Client: The target is an HTH asnC-type domain-containing protein.

Target sequence: MLDERDRKILDALQRDASVAVAELAEKVALSPSACSRRIQRLEEAGYIARRVVVLDRERIGVPTTVFALIKTAHHSDEWIESFRKAISDLGEIVEAHRLTGSYDYLLKIVLPRVEHYDVVYRRLVKRIELFDVSAFISMETLKAGTVVPVDYAE

Starting binder: DPISDPLLMRLGYEFMKQYGDPSVQLEITPNKNDDTAAKISGADKELADRQQKGLEEYIEENR

In silico complex, binder last:
């Protein structure tokens, strides 16, 4: 069971987890000790999955995004496990999703330049049999990030 | 002479950046080695066809 202050704490932490507990407590109108106990309870309940840092993709040298859509005739458990291993070994592939509809999988791939897609594609098809793979180049990122809405939490 | 996949990706991106209408989509299917490897589509079919023809001309001029 979450109350409004629990949701505000979660929202603040997902945006900047480096904030001092005393500062967060002030923002949500709690004492530092009460805020600390709430954070501990939220962690124990599993609302906070892990703590990570977010890198600046421009400074790191992978500003380019290409989405790959994959259509395959293979649906066996063995093929899916091989596919999972192949994509897990390629650091440029930052998301992979199985879809309903005309395509079976979507990959989000981050790259230095669009030409580098060919390197990732060749490494992937060297390891796993694919039918059709189409590349869609992201021309502009309108919204991205890790923040999720907290208001649906009960 | 078939266009290489890296060059096709670069020219497709360049065309879309310079001349691409926001309402059309470019799909690239590597290793097809034909004119259908880079396809422009959109709800306005006349615009998409003009964009497709423009892309094909751009590739030919810069390959």
């Amino acid at each position: 069971m979450l109350d409004e202050r629990d949701r505000k704490i979660l929202d603040a932490l997902q945006r900047d987890a480096s904030v001092a507990v005393a500062e967060l407590a002030e923002k949500v109108a709690l004492s530092p000790s009460a805020c600390s106990r709430r954070i501990q309870r939220l962690e124990e309940a599993g609302y906070i999955a892990r703590r990570v840092v977010v890198l600046d993709r421009e400074r790191i040298g992978v500003p380019t995004t290409v989405f790959a859509l994959i259509k395959t005739a293979h649906h066996s458990d063995e093929w899916i496990e091989s596919f999972r291993k192949a994509i897990s070994d390629l650091g440029e592939i930052v998301e992979a999703h199985r879809l309903t509809g005309s395509y079976d999988y979507l990959l989000k791939i981050v790259l230095p330049r669009v030409e580098h897609y060919d390197v990732v594609y060749r490494r992937l098809v060297k390891r796993i049999e694919l039918f059709d793979v189409s590349a869609f180049i992201s021309m502009e990122t309108l919204k991205a990030g890790t923040v999720v809405p907290v208001d649906y939490a009960e | 002479d078939p266009i290489s996949d890296p060059l096709l990706m670069r020219l497709g991106y360049e065309f879309m950046k310079q001349y691409g209408d926001p309402s059309v989509q470019l799909e690239i299917t590597p290793n097809k080695n034909d004119d259908t490897a880079a396809k422009i589509s959109g709800a306005d079919k006349e615009l998409a066809d003009r964009q497709q023809k423009g892309l094909e001309e751009y590739i030919e001029e810069n390959r």

Consultant: Every structure and binding effect discussed here is computed, not measured.

Client: With tyrosine in place of binder Ile28, how does the variant compare with its parent, the best design so far?

Consultant: It is predicted to bind far worse. Ile28, in the binder's first strand, forms a backbone hydrogen bond with target Ala135. The variant has no reliable pose, but the larger ring may obstruct that pairing.

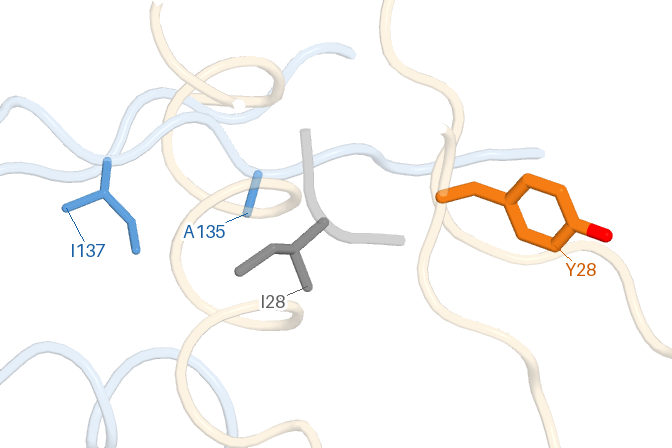
Tyrosine in place of Ile28, overlaid on the parent's pose, with the old side chain gray, the new one orange, and target Ala135 and Ile137 blue. Throughout, dashed lines are the polar contacts of just the one model drawn; the text counts only contacts that most of the models share.

Client: Is binding increased, decreased or unchanged with that tyrosine plus valine in place of Thr29?

Consultant: Greatly decreased, in the prediction. Valine lacks the hydroxyl that lets threonine hydrogen-bond to target Ser134. No convincing pose emerges, but the tyrosine does that alone, so valine's share is unknown.

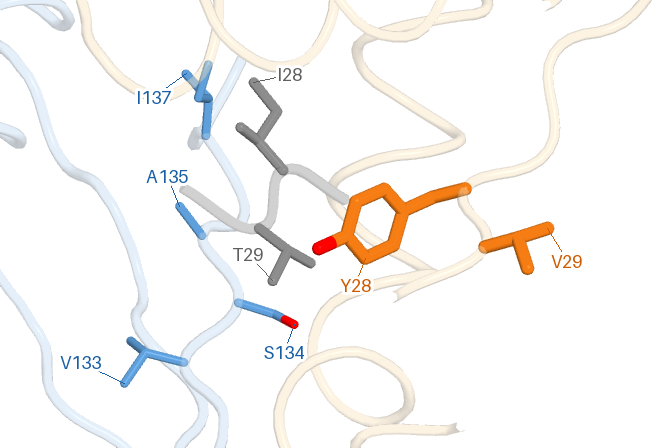
Tyrosine and valine in place of Ile28 and Thr29, overlaid on the parent's pose near target Val133, Ser134, Ala135 and Ile137.

Client: If aspartate in place of Pro6 and arginine in place of Met16 were the only differences, would binding stay the same?

Consultant: No, it is expected to fall steeply. In the binder's first helix, Pro6 rests against target Glu115 and Asp118, and Met16 against target Met139. The variant's placement is uncertain. An acid among acids, or a charge at a nonpolar contact, could be responsible.

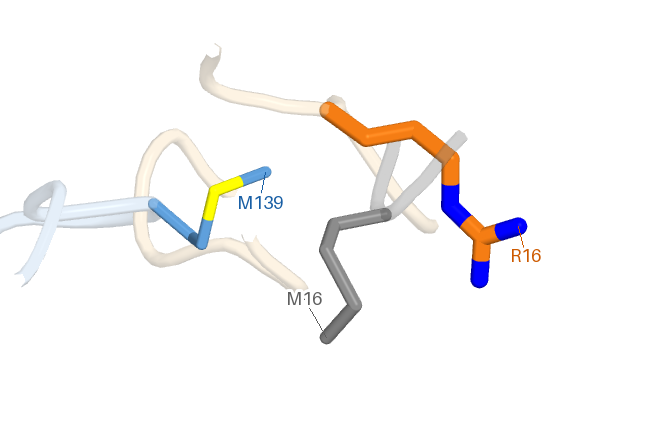
Arginine in place of Met16, overlaid on the parent's pose beside target Met139.

Client: Are valine in place of Pro6 and tryptophan in place of Glu27 likely to strengthen binding?

Consultant: No, predicted binding is much weaker, with no dependable pose. Glu27, in the binder's first strand, hydrogen-bonds to target Tyr103 and Ser134 and lies against Phe136. Tryptophan cannot accept hydrogen bonds as a carboxylate does, though either mutation might contribute.

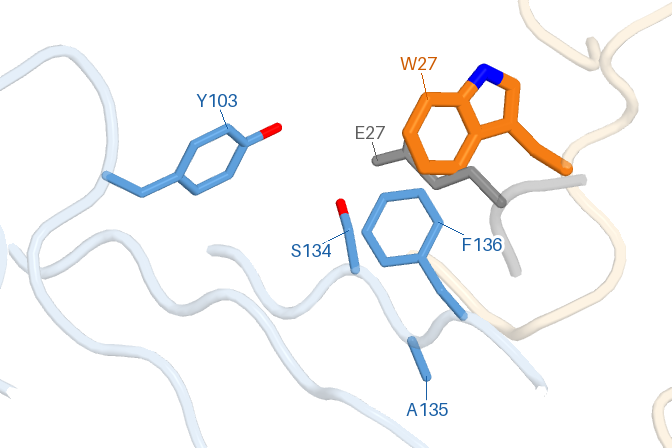
Tryptophan in place of Glu27, near target Tyr103, Ser134 and Phe136.

Client: With only arginine in place of Glu27, does binding go down?

Consultant: Yes, predicted binding drops. The new contacts are unresolved, but arginine reverses the charge and donates hydrogen bonds, whereas the hydroxyls of target Tyr103 and Ser134 may need an acceptor.

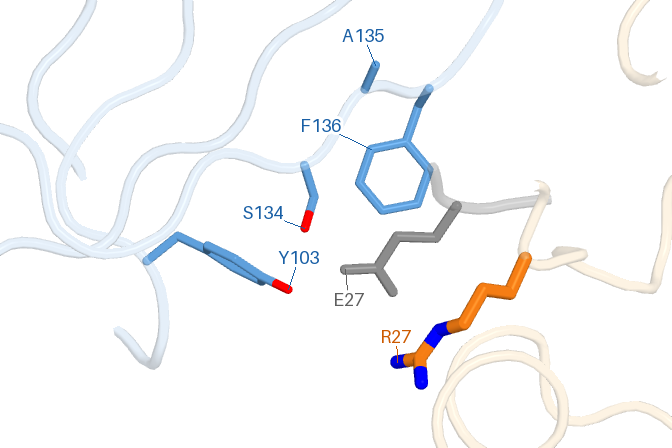
Arginine in place of Glu27, overlaid on the parent's pose near target Tyr103, Ser134 and Phe136.

Client: How does phenylalanine in place of Glu27 compare with the parent?

Consultant: It is predicted to bind worse. A ring could in principle stack against target Phe136, but no trustworthy pose supports that. Both this and the arginine remove the carboxylate, suggesting that its hydrogen bonds matter.

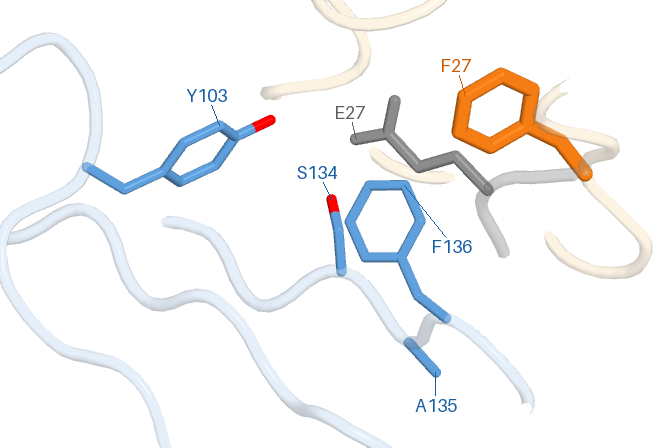
Phenylalanine in place of Glu27, overlaid on the parent's pose near target Tyr103, Ser134 and Phe136.

Client: How would you classify the effect of phenylalanine in place of Leu26?

Consultant: As a predicted decrease. This strand residue only grazes target Ala135 and Phe136, and the variant cannot be placed reliably, so the contacts leave the loss unexplained.

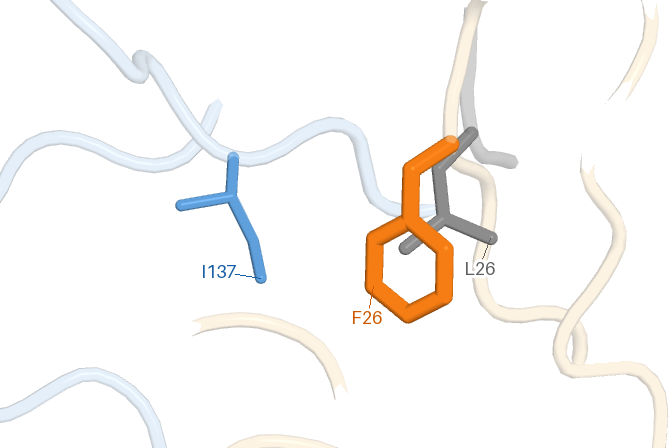
Phenylalanine in place of Leu26, near target Ile137.

Client: Would binding stay the same with just arginine in place of Met9?

Consultant: No, computed binding falls sharply. Met9 reaches from the binder's first helix into a hydrophobic patch of target Val114, Tyr117, Ala135 and Ile137. The variant finds no clear binding mode, probably because burying a charge there is costly.

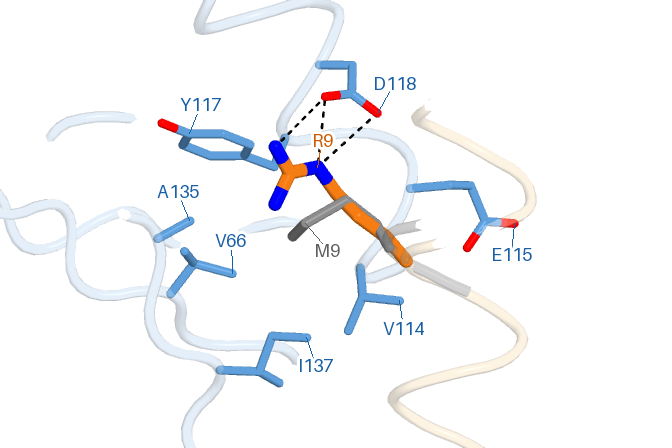
Arginine in place of Met9, among target Val66, Val114, Tyr117, Ala135 and Ile137.

Client: Is leucine in place of Asp5 likely to strengthen binding?

Consultant: Yes, the predicted gain is large. Asp5, in the binder's first helix, forms a salt bridge with target Arg122 but sits against the like-charged Asp118. Leucine gives up that bridge and nestles against target Tyr117, Asp118 and Tyr121, while binder Lys17 gains contact with target Met139. Less repulsion and more nonpolar packing plausibly outweigh the lost bridge. This variant becomes the parent.

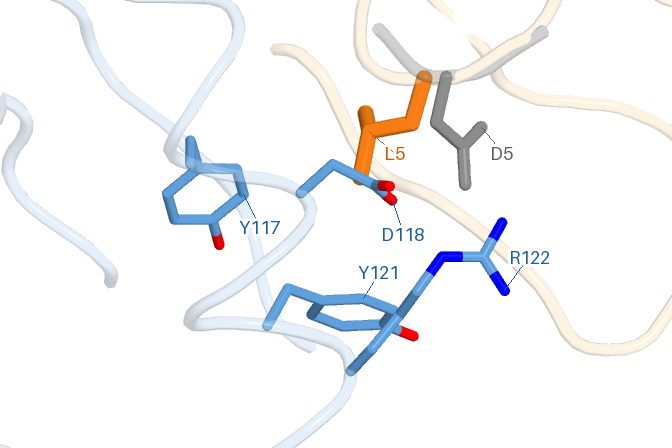
Leucine in place of Asp5, near target Tyr117, Asp118, Tyr121 and Arg122.

Client: Does binding go down with phenylalanine in place of that Leu5?

Consultant: Yes, it is predicted to. The ring still meets target Tyr117 and Asp118 but loses Tyr121, suggesting that leucine's branched shape fits better. Leucine stays.

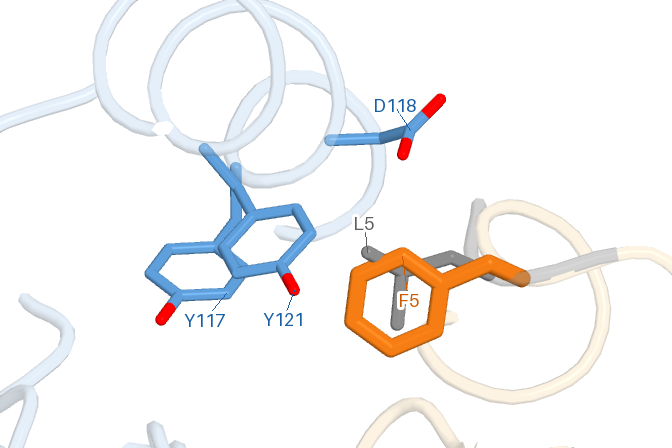
Phenylalanine in place of Leu5, near target Tyr117, Asp118 and Tyr121.

Client: With phenylalanine in place of Met9 and proline in place of Leu26, how does the binder compare?

Consultant: Its modelled binding is far worse, without a credible pose. A rigid ring may not fit where flexible Met9 does, in a patch that now includes target Val66. Proline may also distort the binder's strand, and the two effects cannot be separated.

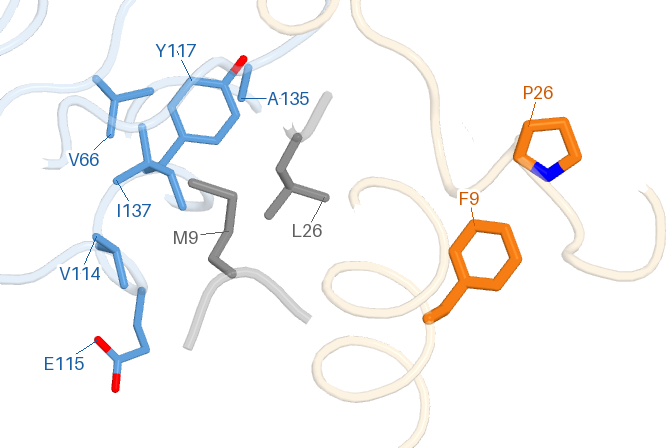
Phenylalanine and proline in place of Met9 and Leu26, overlaid on the parent's pose near target Val66, Val114, Tyr117, Ala135 and Ile137.

Client: Is binding increased, decreased or unchanged by valine in place of Pro30?

Consultant: Increased, according to the prediction. Valine keeps this strand position's contact with target Tyr121 and adds a backbone hydrogen bond to target Val133, probably because it has the amide hydrogen that proline lacks. Further along, binder Lys32 gains packing and a backbone hydrogen bond with target Phe131, and binder Asp34 forms a salt bridge with target Arg122. Val30 joins Leu5 in the parent.

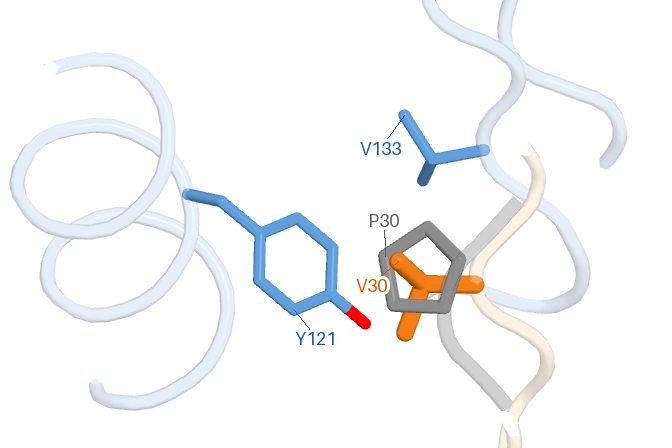
Valine in place of Pro30, near target Tyr121 and Val133.

Client: If phenylalanine in place of Pro6 were the only difference, would binding stay the same?

Consultant: Yes, predicted binding is about level. The ring lies against target Glu115 and Asp118 as proline does, while binder Lys17 loses touch with target Met139. The position seems to tolerate bulk without profiting from it, and the parent keeps Pro6.

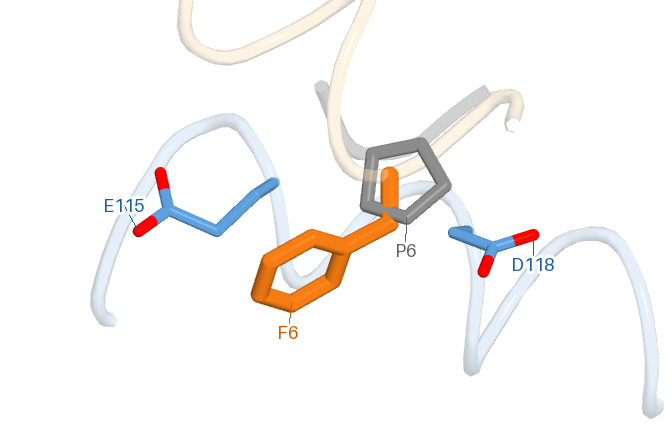
Phenylalanine in place of Pro6, near target Glu115 and Asp118.

Client: Are serine in place of Ala37 and arginine in place of Lys53 likely to strengthen binding?

Consultant: Yes, stronger binding is predicted. The positions lie in the binder's second strand and second helix, respectively, and neither touches the target consistently before or after. Contacts do not explain the gain, and neither mutation can be credited alone. Both are carried forward.

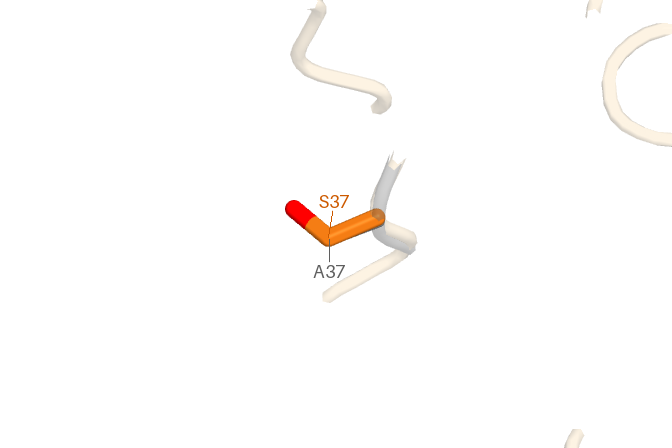
Serine in place of Ala37, with no target residue close enough to draw.

Client: With phenylalanine in place of Met16 and tyrosine in place of Val30, does binding go down?

Consultant: Yes, by a large predicted margin. Binder Phe16 only brushes target Met139, where methionine sits snugly. Binder Tyr30 retains the contacts with target Tyr121 and Val133 and even adds a hydrogen bond to Arg122. Lost packing or strain from the tyrosine could be to blame; an extra hydrogen bond does not guarantee a gain.

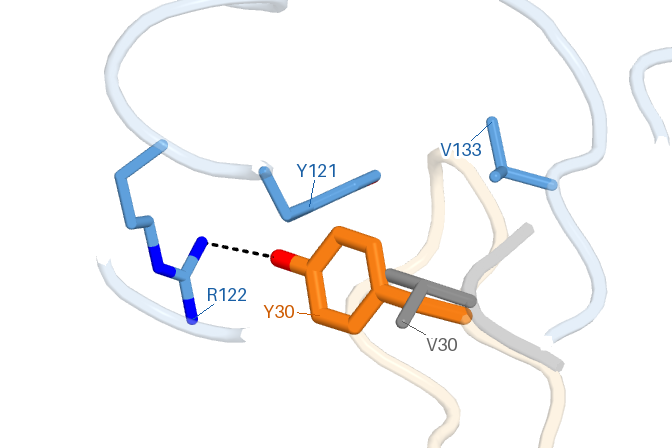
Tyrosine in place of Val30, near target Tyr121, Arg122 and Val133.

Client: How does tyrosine in place of Leu26 compare with the parent?

Consultant: It is expected to bind worse. Like leucine, it hardly reaches target Ala135 and Phe136, so the contacts offer no explanation. Since phenylalanine also loses ground here, aromatic rings may suit the binder's own fold less well.

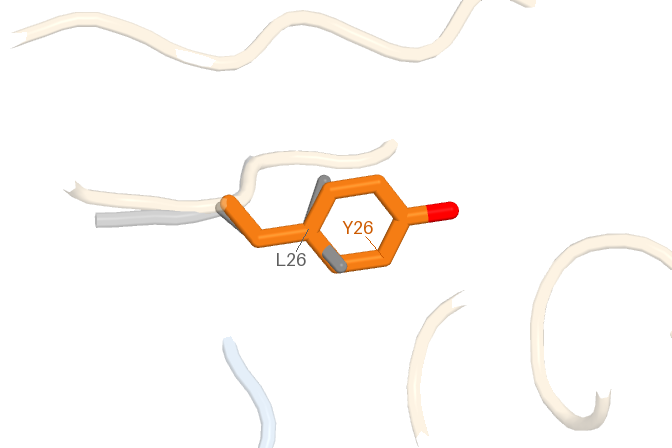
Tyrosine in place of Leu26, with no target residue close enough to draw.

Client: Which design is best overall?

Consultant: The one with leucine in place of Asp5, valine in place of Pro30, serine in place of Ala37 and arginine in place of Lys53. It is predicted to bind far better than the start, with a confidently modelled interface.

Final binder: DPISLPLLMRLGYEFMKQYGDPSVQLEITVNKNDDTSAKISGADKELADRQQRGLEEYIEENR

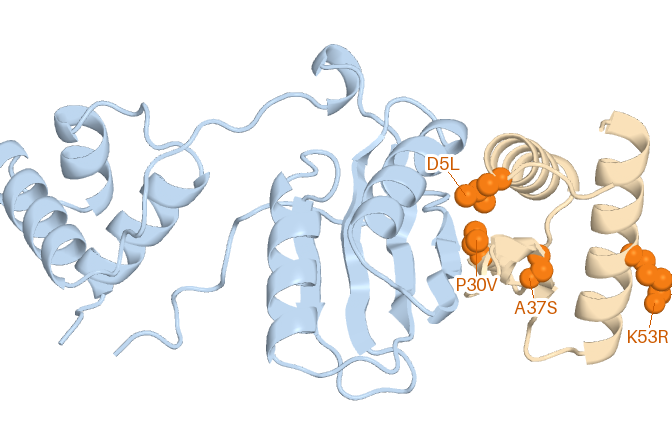
The whole final complex, with the target pale blue, the binder pale orange and the mutated side chains as orange spheres.

Client: What does this target want from a binder?

Consultant: The predictions favor a helix that covers its hydrophobic surface and a strand that pairs with its backbone. On the binder's helix, that means branched, nonpolar Leu5 against target Tyr117 and Tyr121, flexible Met9 in the patch around target Val114 and Ile137, and Tyr13 and Met16 against target Met139. Binder Arg10 supplies a positive partner for target Glu115.

Along the strand and following loop, they favor backbone hydrogen bonds from binder Ile28, Val30 and Lys32 to target Ala135, Val133 and Phe131. Carboxylates suit binder position 27, facing target Tyr103 and Ser134, and position 34, facing target Arg122.

In the binder, they argue against an acid at position 5, arginine at 9, proline at 30, and aromatic replacements at 5, 26, 27 or 28.